A single phenylalanine, set in a loop, is the only aromatic residue in this binding site on a PemK/MazF family toxin from an unclassified Tychonema. The rest is largely aliphatic, with some serines and arginines.

Target sequence: MTLNSKRGEIWLVQLDPTRGQEIQKTRPAVIISSEMLSSIPMRIIIPVAKWQPKFQNRPFMIPIQRTEENGLDTDSVGNILQIRSVASERFVKCLG

Starting minibinder, 91 residues: DIDLDFSKVKTYKDVANMLDKLKGVTGASTEVKANLVIRALKVTQKADEKQYKKLDAILLGLAYIMDPDLTDEEAAKKTQALADKYRKAAQ

This is the structural model for those sequences.
């Protein structure tokens, strides 16, 4: 049961179970764990948000530049405050 | 304030010992925990593949500690179980 996901890839991921009928948000996230976590069907991710000037001096917002290969629309940040383990079933679509 | 050196995690025994230390961090502030994540990520940037596999366990322990849906007790239990797994693997 191996995910096709790899370290450094960015995926759309369902990050929050809704507490009712609210739509679960899919958000970009970068995979920071290696494939060896696949013996546990989980990956470690950091959610990705679009860059904003207010993040320029925030140590917990790590810059992630847009490239042709990673599928981001714009330069972004990884929010390490929201590092999470995520079950394989929550991975929706690889962006790059 | 907490001085954990993730660059020295090279063996499964090192992983288990580090997870024991992280279990003790579950009550720390979010800022302290986030700084530990940054330090771990910096080490992963320099790690070879063998070391990165050990650091995966550390990243999982940090994810437990940072998880807002876990109480400190639950995070400590998950971190302990992970440490026990890697201690057993170190045999």
């Amino acid at each position: 049961m191996t995910l096709n996901s790899k370290r450094g890839e960015i995926w759309l991921v369902q990050l929050d179970p809704t507490r009712g009928q609210e739509i679960q948000k899919t958000r970009p996230a970068v995979i920071i764990s290696s494939e060896m976590l696949s013996s546990i069907p989980m990956r470690i991710i950091i959610p990705v948000a679009k860059w904003q000037p207010k993040f320029q001096n925030r140590p917990f917002m790590i810059p992630i530049q847009r490239t042709e290969e990673n599928g981001l629309d714009t330069d972004s940040v990884g929010n390490i405050l929201q590092i999470r383990s995520v079950a394989s079933e929550r991975f929706v679509k690889c962006l790059g | 304030d907490i001085d954990l050196d993730f660059s020295k995690v090279k063996t499964y025994k090192d992983v288990a010992n580090m997870l024991d230390k992280l279990k003790g961090v579950t009550g720390a502030s979010t800022e302290v925990k986030a700084n530990l994540v940054i330090r771990a990520l910096k080490v992963t940037q320099k790690a070879d593949e063998k070391q990165y596999k050990k650091l995966d366990a550390i990243l999982l322990g940090l994810a437990y500690i940072m998880d807002p849906d876990l109480t400190d007790e639950e995070a400590a239990k998950k971190t302990q179980a992970l440490a026990d797994k890697y201690r057993k693997a170190a045999q």

Every structure and outcome here is a computer prediction, and none has been measured in an assay.

The binder's second helix lies against target Phe60, Ile80 and Ile83. Its third helix covers target Ile32 and Ile44, with binder Asp56 hydrogen bonding to target Ser34. All mutations are in the binder, and each mutant is compared with the reference, the best design so far.

## Y52Q + L59W + Y64N

The model says Y52Q + L59W + Y64N greatly weakens the interface, leaving no reliable binding mode. In the reference, binder Tyr52 rests on target Arg7 and hydrogen bonds to the Ile32 backbone, while binder Tyr64 grazes target Ser85. Binder Leu59 fits against target Ile32 and Ile44, where tryptophan may be too bulky.

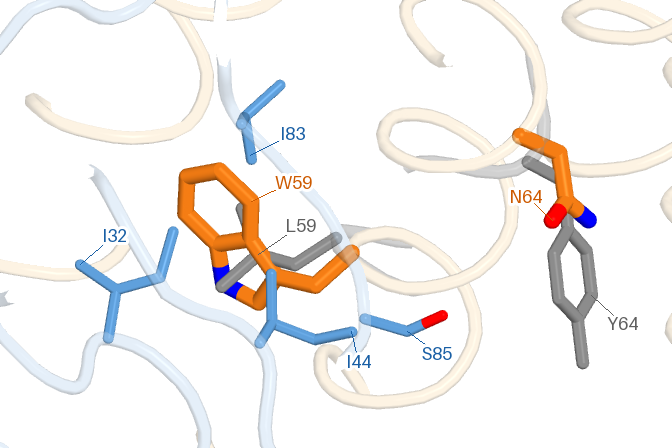
L59W and Y64N near target Ile32, Ile44 and Ser85, with old side chains gray, new ones orange and target residues blue. Each close-up shows one of several predicted models, with close polar atoms joined by dashes; the text goes by what most predictions agree on, which may be fewer bonds.

## L59K + M66F + K85R

Introducing L59K + M66F + K85R sharply lowers predicted affinity, and no convincing complex forms. Lysine brings a charge to Leu59's greasy spot, a plausible cost. Rigid phenylalanine replaces flexible Met66 against target Leu81 and Ile83, while binder Lys85 only brushes target Ile40 to begin with.

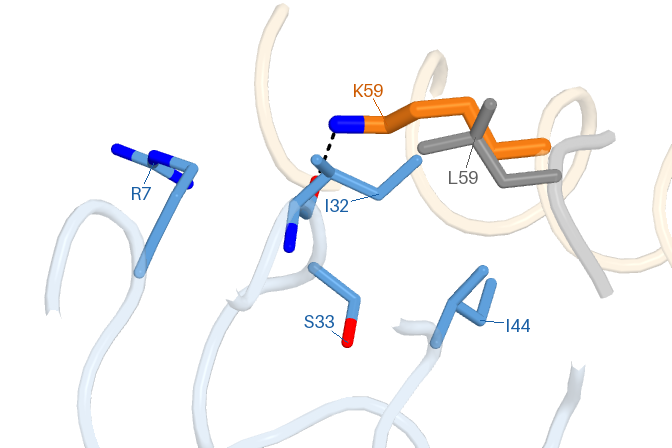
L59K beside target Ile32 and Ile44.

## A34G + T44A + Y52Q

The model suggests that A34G + T44A + Y52Q leaves affinity higher than before, making this the new reference. Binder Gly34 and Gln52 touch target Phe60 and Arg7 more lightly than their predecessors, and position 44 has no steady contact either way.

Elsewhere, binder Asp56 gains a salt bridge to target Arg7, and binder Thr30 and Ala63 reach target Leu81 and Ile83, although Leu59 loses packing. Smaller side chains may let the helices settle differently, but no single mutation can take the credit.

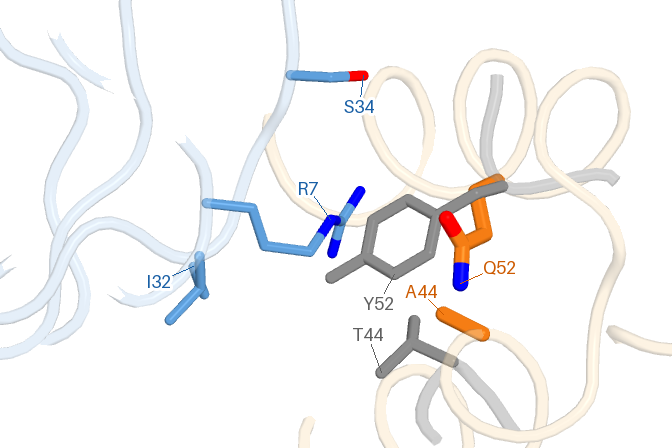
Y52Q and T44A, with target Arg7, Ile32 and Ser34.

## V15L + V37I + D67N

With V15L + V37I + D67N introduced, predicted affinity falls steeply. The binder shifts: Ile37 adds target Leu81 to its neighbors, Asn67 hydrogen bonds to the backbone of target Leu81 and Ile83, and Leu15 stays off the interface. Meanwhile binder Asp56 and Leu60 leave target Met36, and Tyr12 leaves target Leu37. The new hydrogen bonds apparently do not pay for the lost packing.

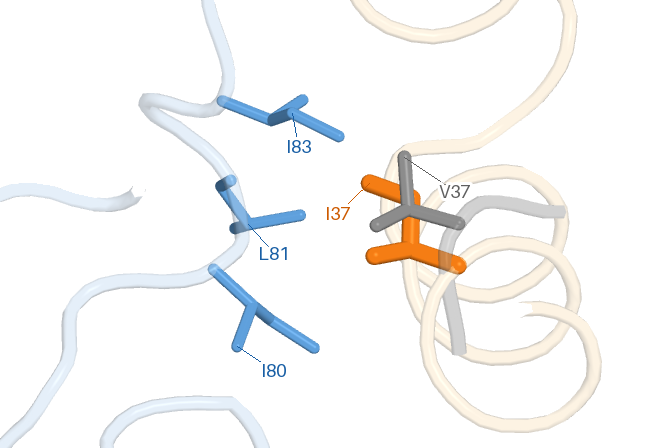
V37I among target Ile80, Leu81 and Ile83.

## N17D + V37I + Y64D

According to the model, N17D + V37I + Y64D badly weakens the interface, and the binder finds no dependable position. In the reference, binder Val37 sits on target Ile80 and Ile83, but Asn17 and Tyr64 contribute little contact. The contacts offer no clear explanation, though aspartates tend to destabilize helices.

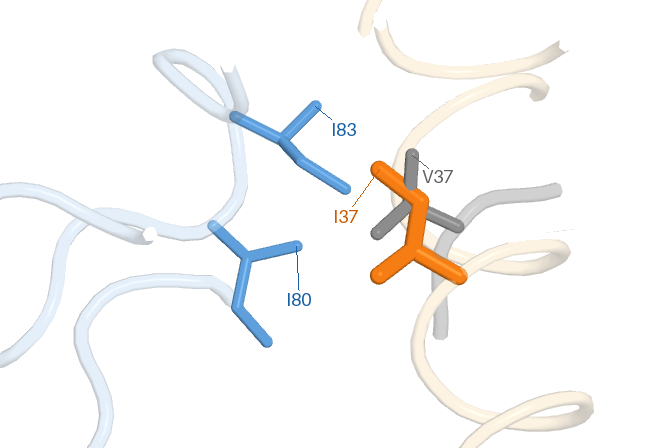
V37I next to target Ile80 and Ile83.

## N35D + D56P + K85R

Introducing N35D + D56P + K85R cuts expected affinity drastically, with no credible complex. Proline can disrupt a helix and cannot replace Asp56's salt bridge to target Arg7 or its side-chain hydrogen bonding at Ser34, making it the leading suspect. The other mutations alter binder residues that touch target Phe60 and the Ser39 backbone.

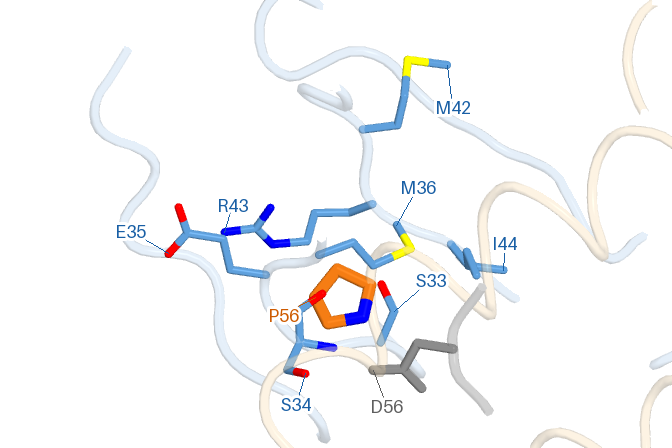
D56P laid onto the earlier pose, near target Ser33, Ser34 and Met36.

## Y12I + K53S + D69L

The model suggests that Y12I + K53S + D69L leaves affinity lower than before. Binder Ile12 loses the tyrosine's contact with target Leu37, while positions 53 and 69 remain marginal. Binder Leu60 picks up target Leu37, but it and Asp56 both let go of target Met36. Thinner coverage of this hydrophobic loop may explain the decline.

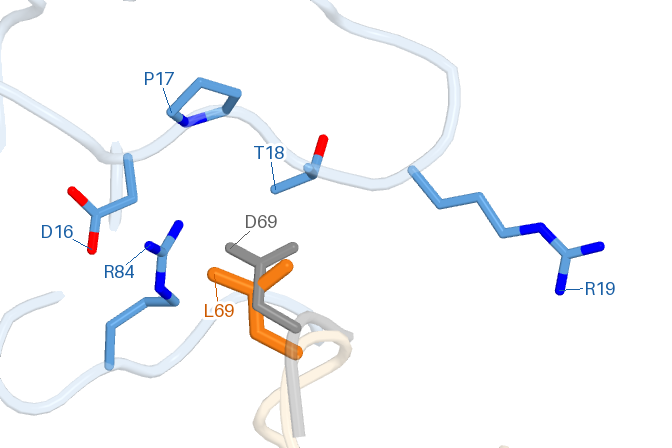
D69L near target Pro17, Thr18 and Arg19.

## Y12W + A63R + D67Y

With Y12W + A63R + D67Y, computed affinity plunges and no stable placement emerges. All three side chains grow: position 12 lies by target Leu37, and position 67 skims target Arg84. Binder Ala63 nestles against target Ile83 and Arg84, so arginine there risks both crowding and charge repulsion.

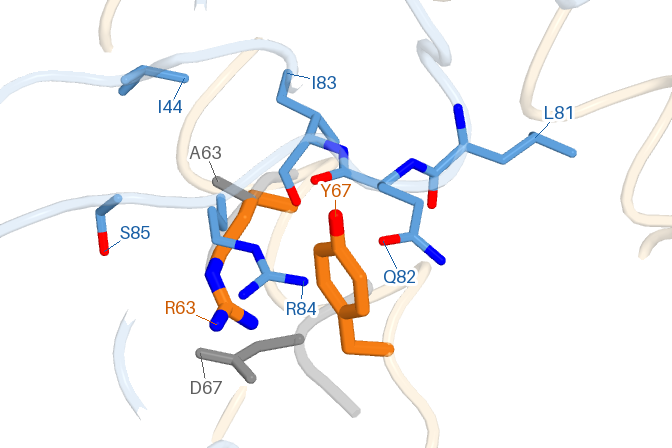
A63R and D67Y near target Ile83 and Arg84.

## V37I + Q52H + Y64L

The model says V37I + Q52H + Y64L leaves the interface about as strong, so the reference stands. Binder Ile37 keeps valine's partners, His52 hydrogen bonds to target Arg7, and Leu64 makes no lasting contact. Ile37 is evidently tolerated, which points to its companion mutations in the earlier losses.

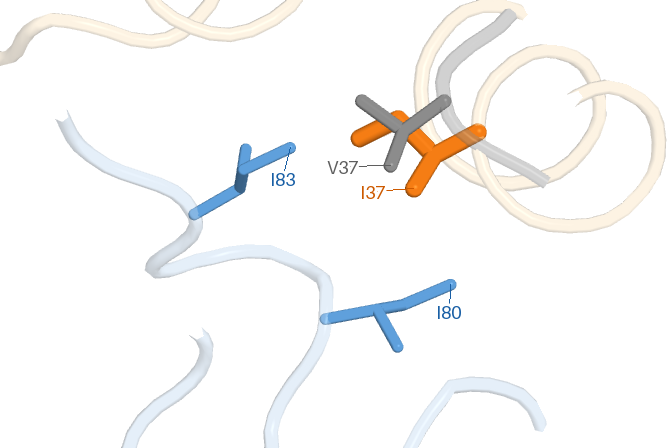
V37I against target Ile80 and Ile83.

## G34I + N35Q + K53H

Introducing G34I + N35Q + K53H lowers predicted affinity severely, leaving no trustworthy complex. Binder Gly34 lies close to target Phe60, Ile80 and Leu81, probably with too little room for a branched side chain. Binder Asn35 also meets Phe60, while Lys53 only skirts the loop around target Met36.

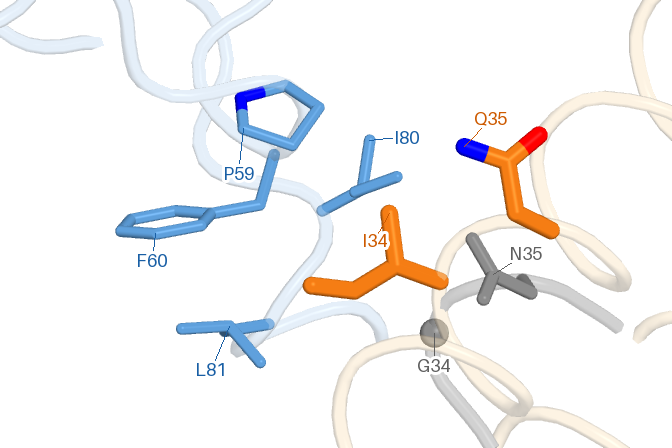
G34I and N35Q near target Phe60, Ile80 and Leu81.

## D1S + T30I + V37I

The model suggests that D1S + T30I + V37I leaves affinity higher, and all three carry forward into a new reference. Binder Ile30 still meets target Leu81, and Ile37 still meets Ile80 and Ile83, perhaps burying more nonpolar surface. Ser1 stays clear of the target. Binder Tyr86 gains a hydrogen bond to the target Leu37 backbone as Tyr12 loses that neighbor.

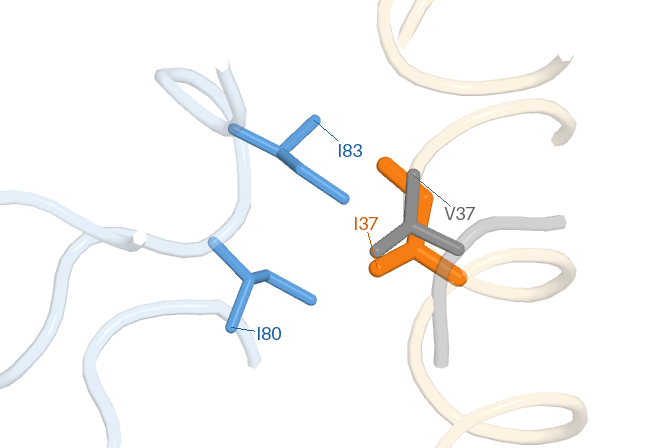
V37I alongside target Ile80 and Ile83.

## E31D + G34Y + I38V

With E31D + G34Y + I38V, expected affinity drops a long way, and the model cannot place the binder reliably. All three positions face target Phe60. Tyrosine probably overfills the space at Gly34, while valine trims Ile38, which packs against both Phe60 and target Ile80.

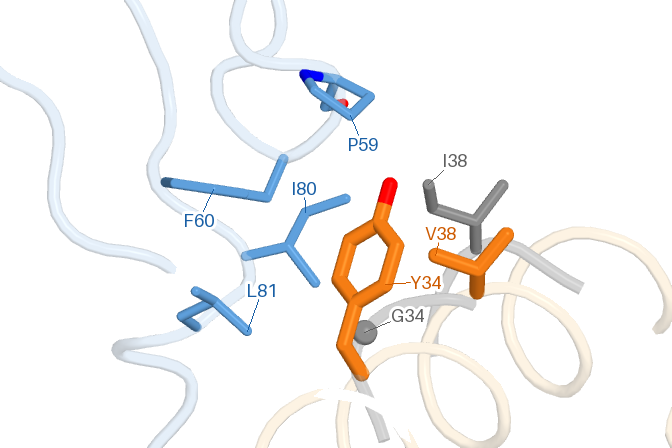
G34Y and I38V near target Phe60, Ile80 and Leu81.

## L41D + A57S + L59I

The model says L41D + A57S + L59I greatly weakens the interface, with no convincing binding mode. Binder Leu41 and Leu59 both cover target Ile32, whereas Ala57 has no steady contact. Burying aspartate there would be costly, although isoleucine's different shape at 59 may also matter.

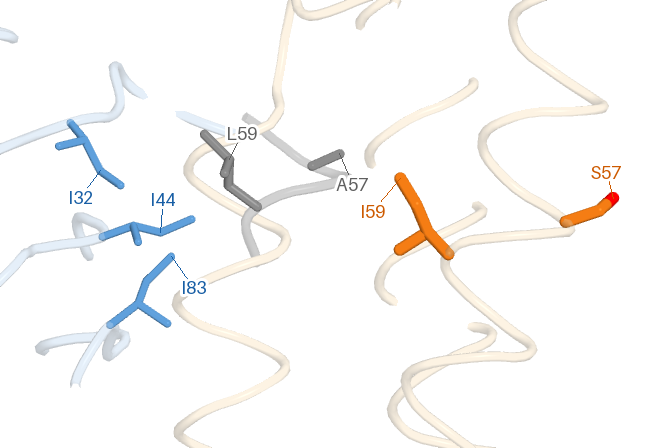
L59I and A57S laid onto the earlier pose, with target Ile32, Ile44 and Ile83.

## G27T + N35R + Q45N

Introducing G27T + N35R + Q45N keeps predicted affinity about level, and the reference is retained. Binder positions 27 and 45 remain off the interface. Arg35 leans on target Phe60 as asparagine did, suggesting room for a longer side chain at this edge.

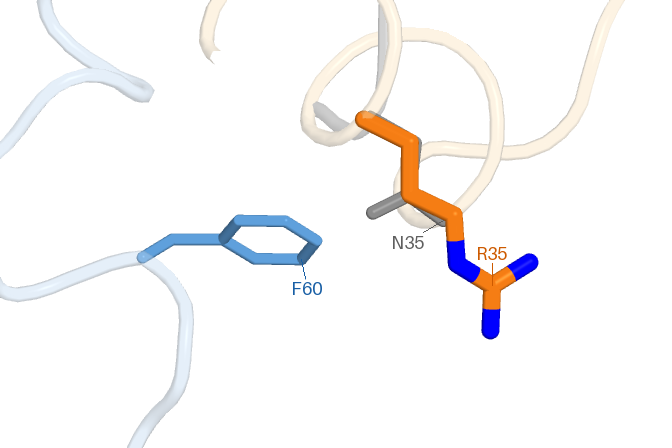
N35R beside target Phe60.

## I30K + I37L + D56L

The model suggests that I30K + I37L + D56L leaves affinity far lower, without a dependable complex. Leucine is near Asp56's size but cannot bond with target Arg7 or Ser34 through its side chain, a likely cost. Lysine also brings charge next to target Leu81, and binder Leu37 changes the shape offered to target Ile80 and Ile83.

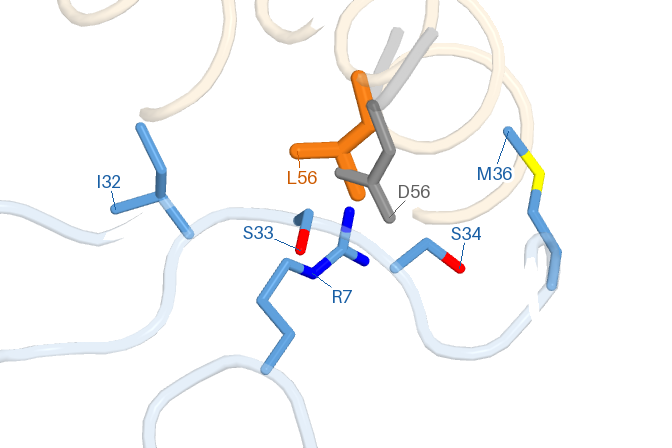
D56L near target Arg7, Ser33, Ser34 and Met36.

## V15L + I30T + A57N

With V15L + I30T + A57N, computed affinity holds roughly steady, so the reference stays. Binder Thr30 still packs against target Leu81, suggesting isoleucine is not essential there. Leu15 remains off the interface and Asn57 grazes target Leu37. New hydrogen bonds from binder Ala44's backbone and Gln52 to target Arg7 may offset contacts lost at target Met36 and Leu37.

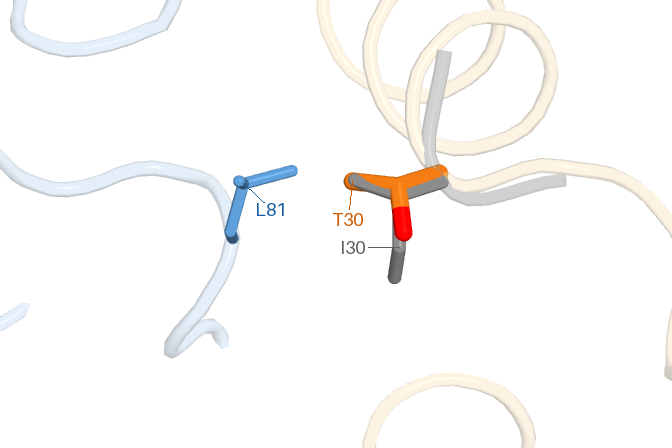
I30T next to target Leu81.

## What this target wants

The best design carries A34G + T44A + Y52Q and D1S + T30I + V37I, and is predicted to bind better than the start, with a confidently modelled interface.

Final sequence: SIDLDFSKVKTYKDVANMLDKLKGVTGASIEVKGNLIIRALKVAQKADEKQQKKLDAILLGLAYIMDPDLTDEEAAKKTQALADKYRKAAQ

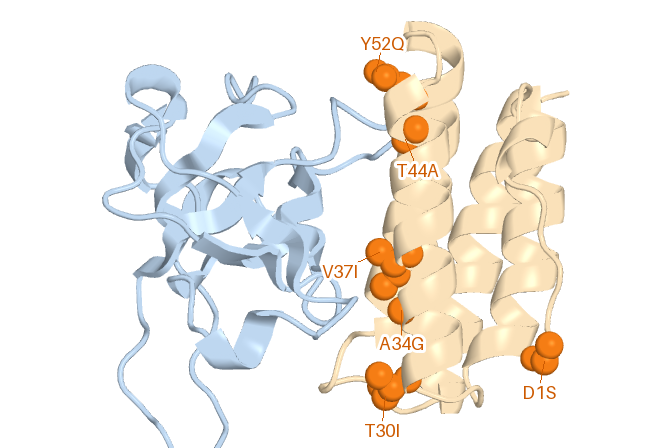
The final complex, target pale blue and binder pale orange, with side chains that differ from the start as orange spheres.

Since mutations always came in groups, these preferences are inferences. The predictions favor aliphatic binder residues at 37, 38, 41, 59, 60 and 66, covering target Ile32, Met36, Ile44, Phe60, Ile80, Leu81 and Ile83. They favor aspartate at 56, paired with target Arg7 and Ser34, and small residues at 34 and 63. Binder Lys85 and Tyr86 complete the interface at target Leu37.

There is latitude at the edges: threonine or isoleucine at 30, asparagine or arginine at 35, and glutamine or histidine at 52. The predictions argue against charge at 41 or 59, bulk at 34, 59 or 63, and trading established hydrophobic packing for extra hydrogen bonds.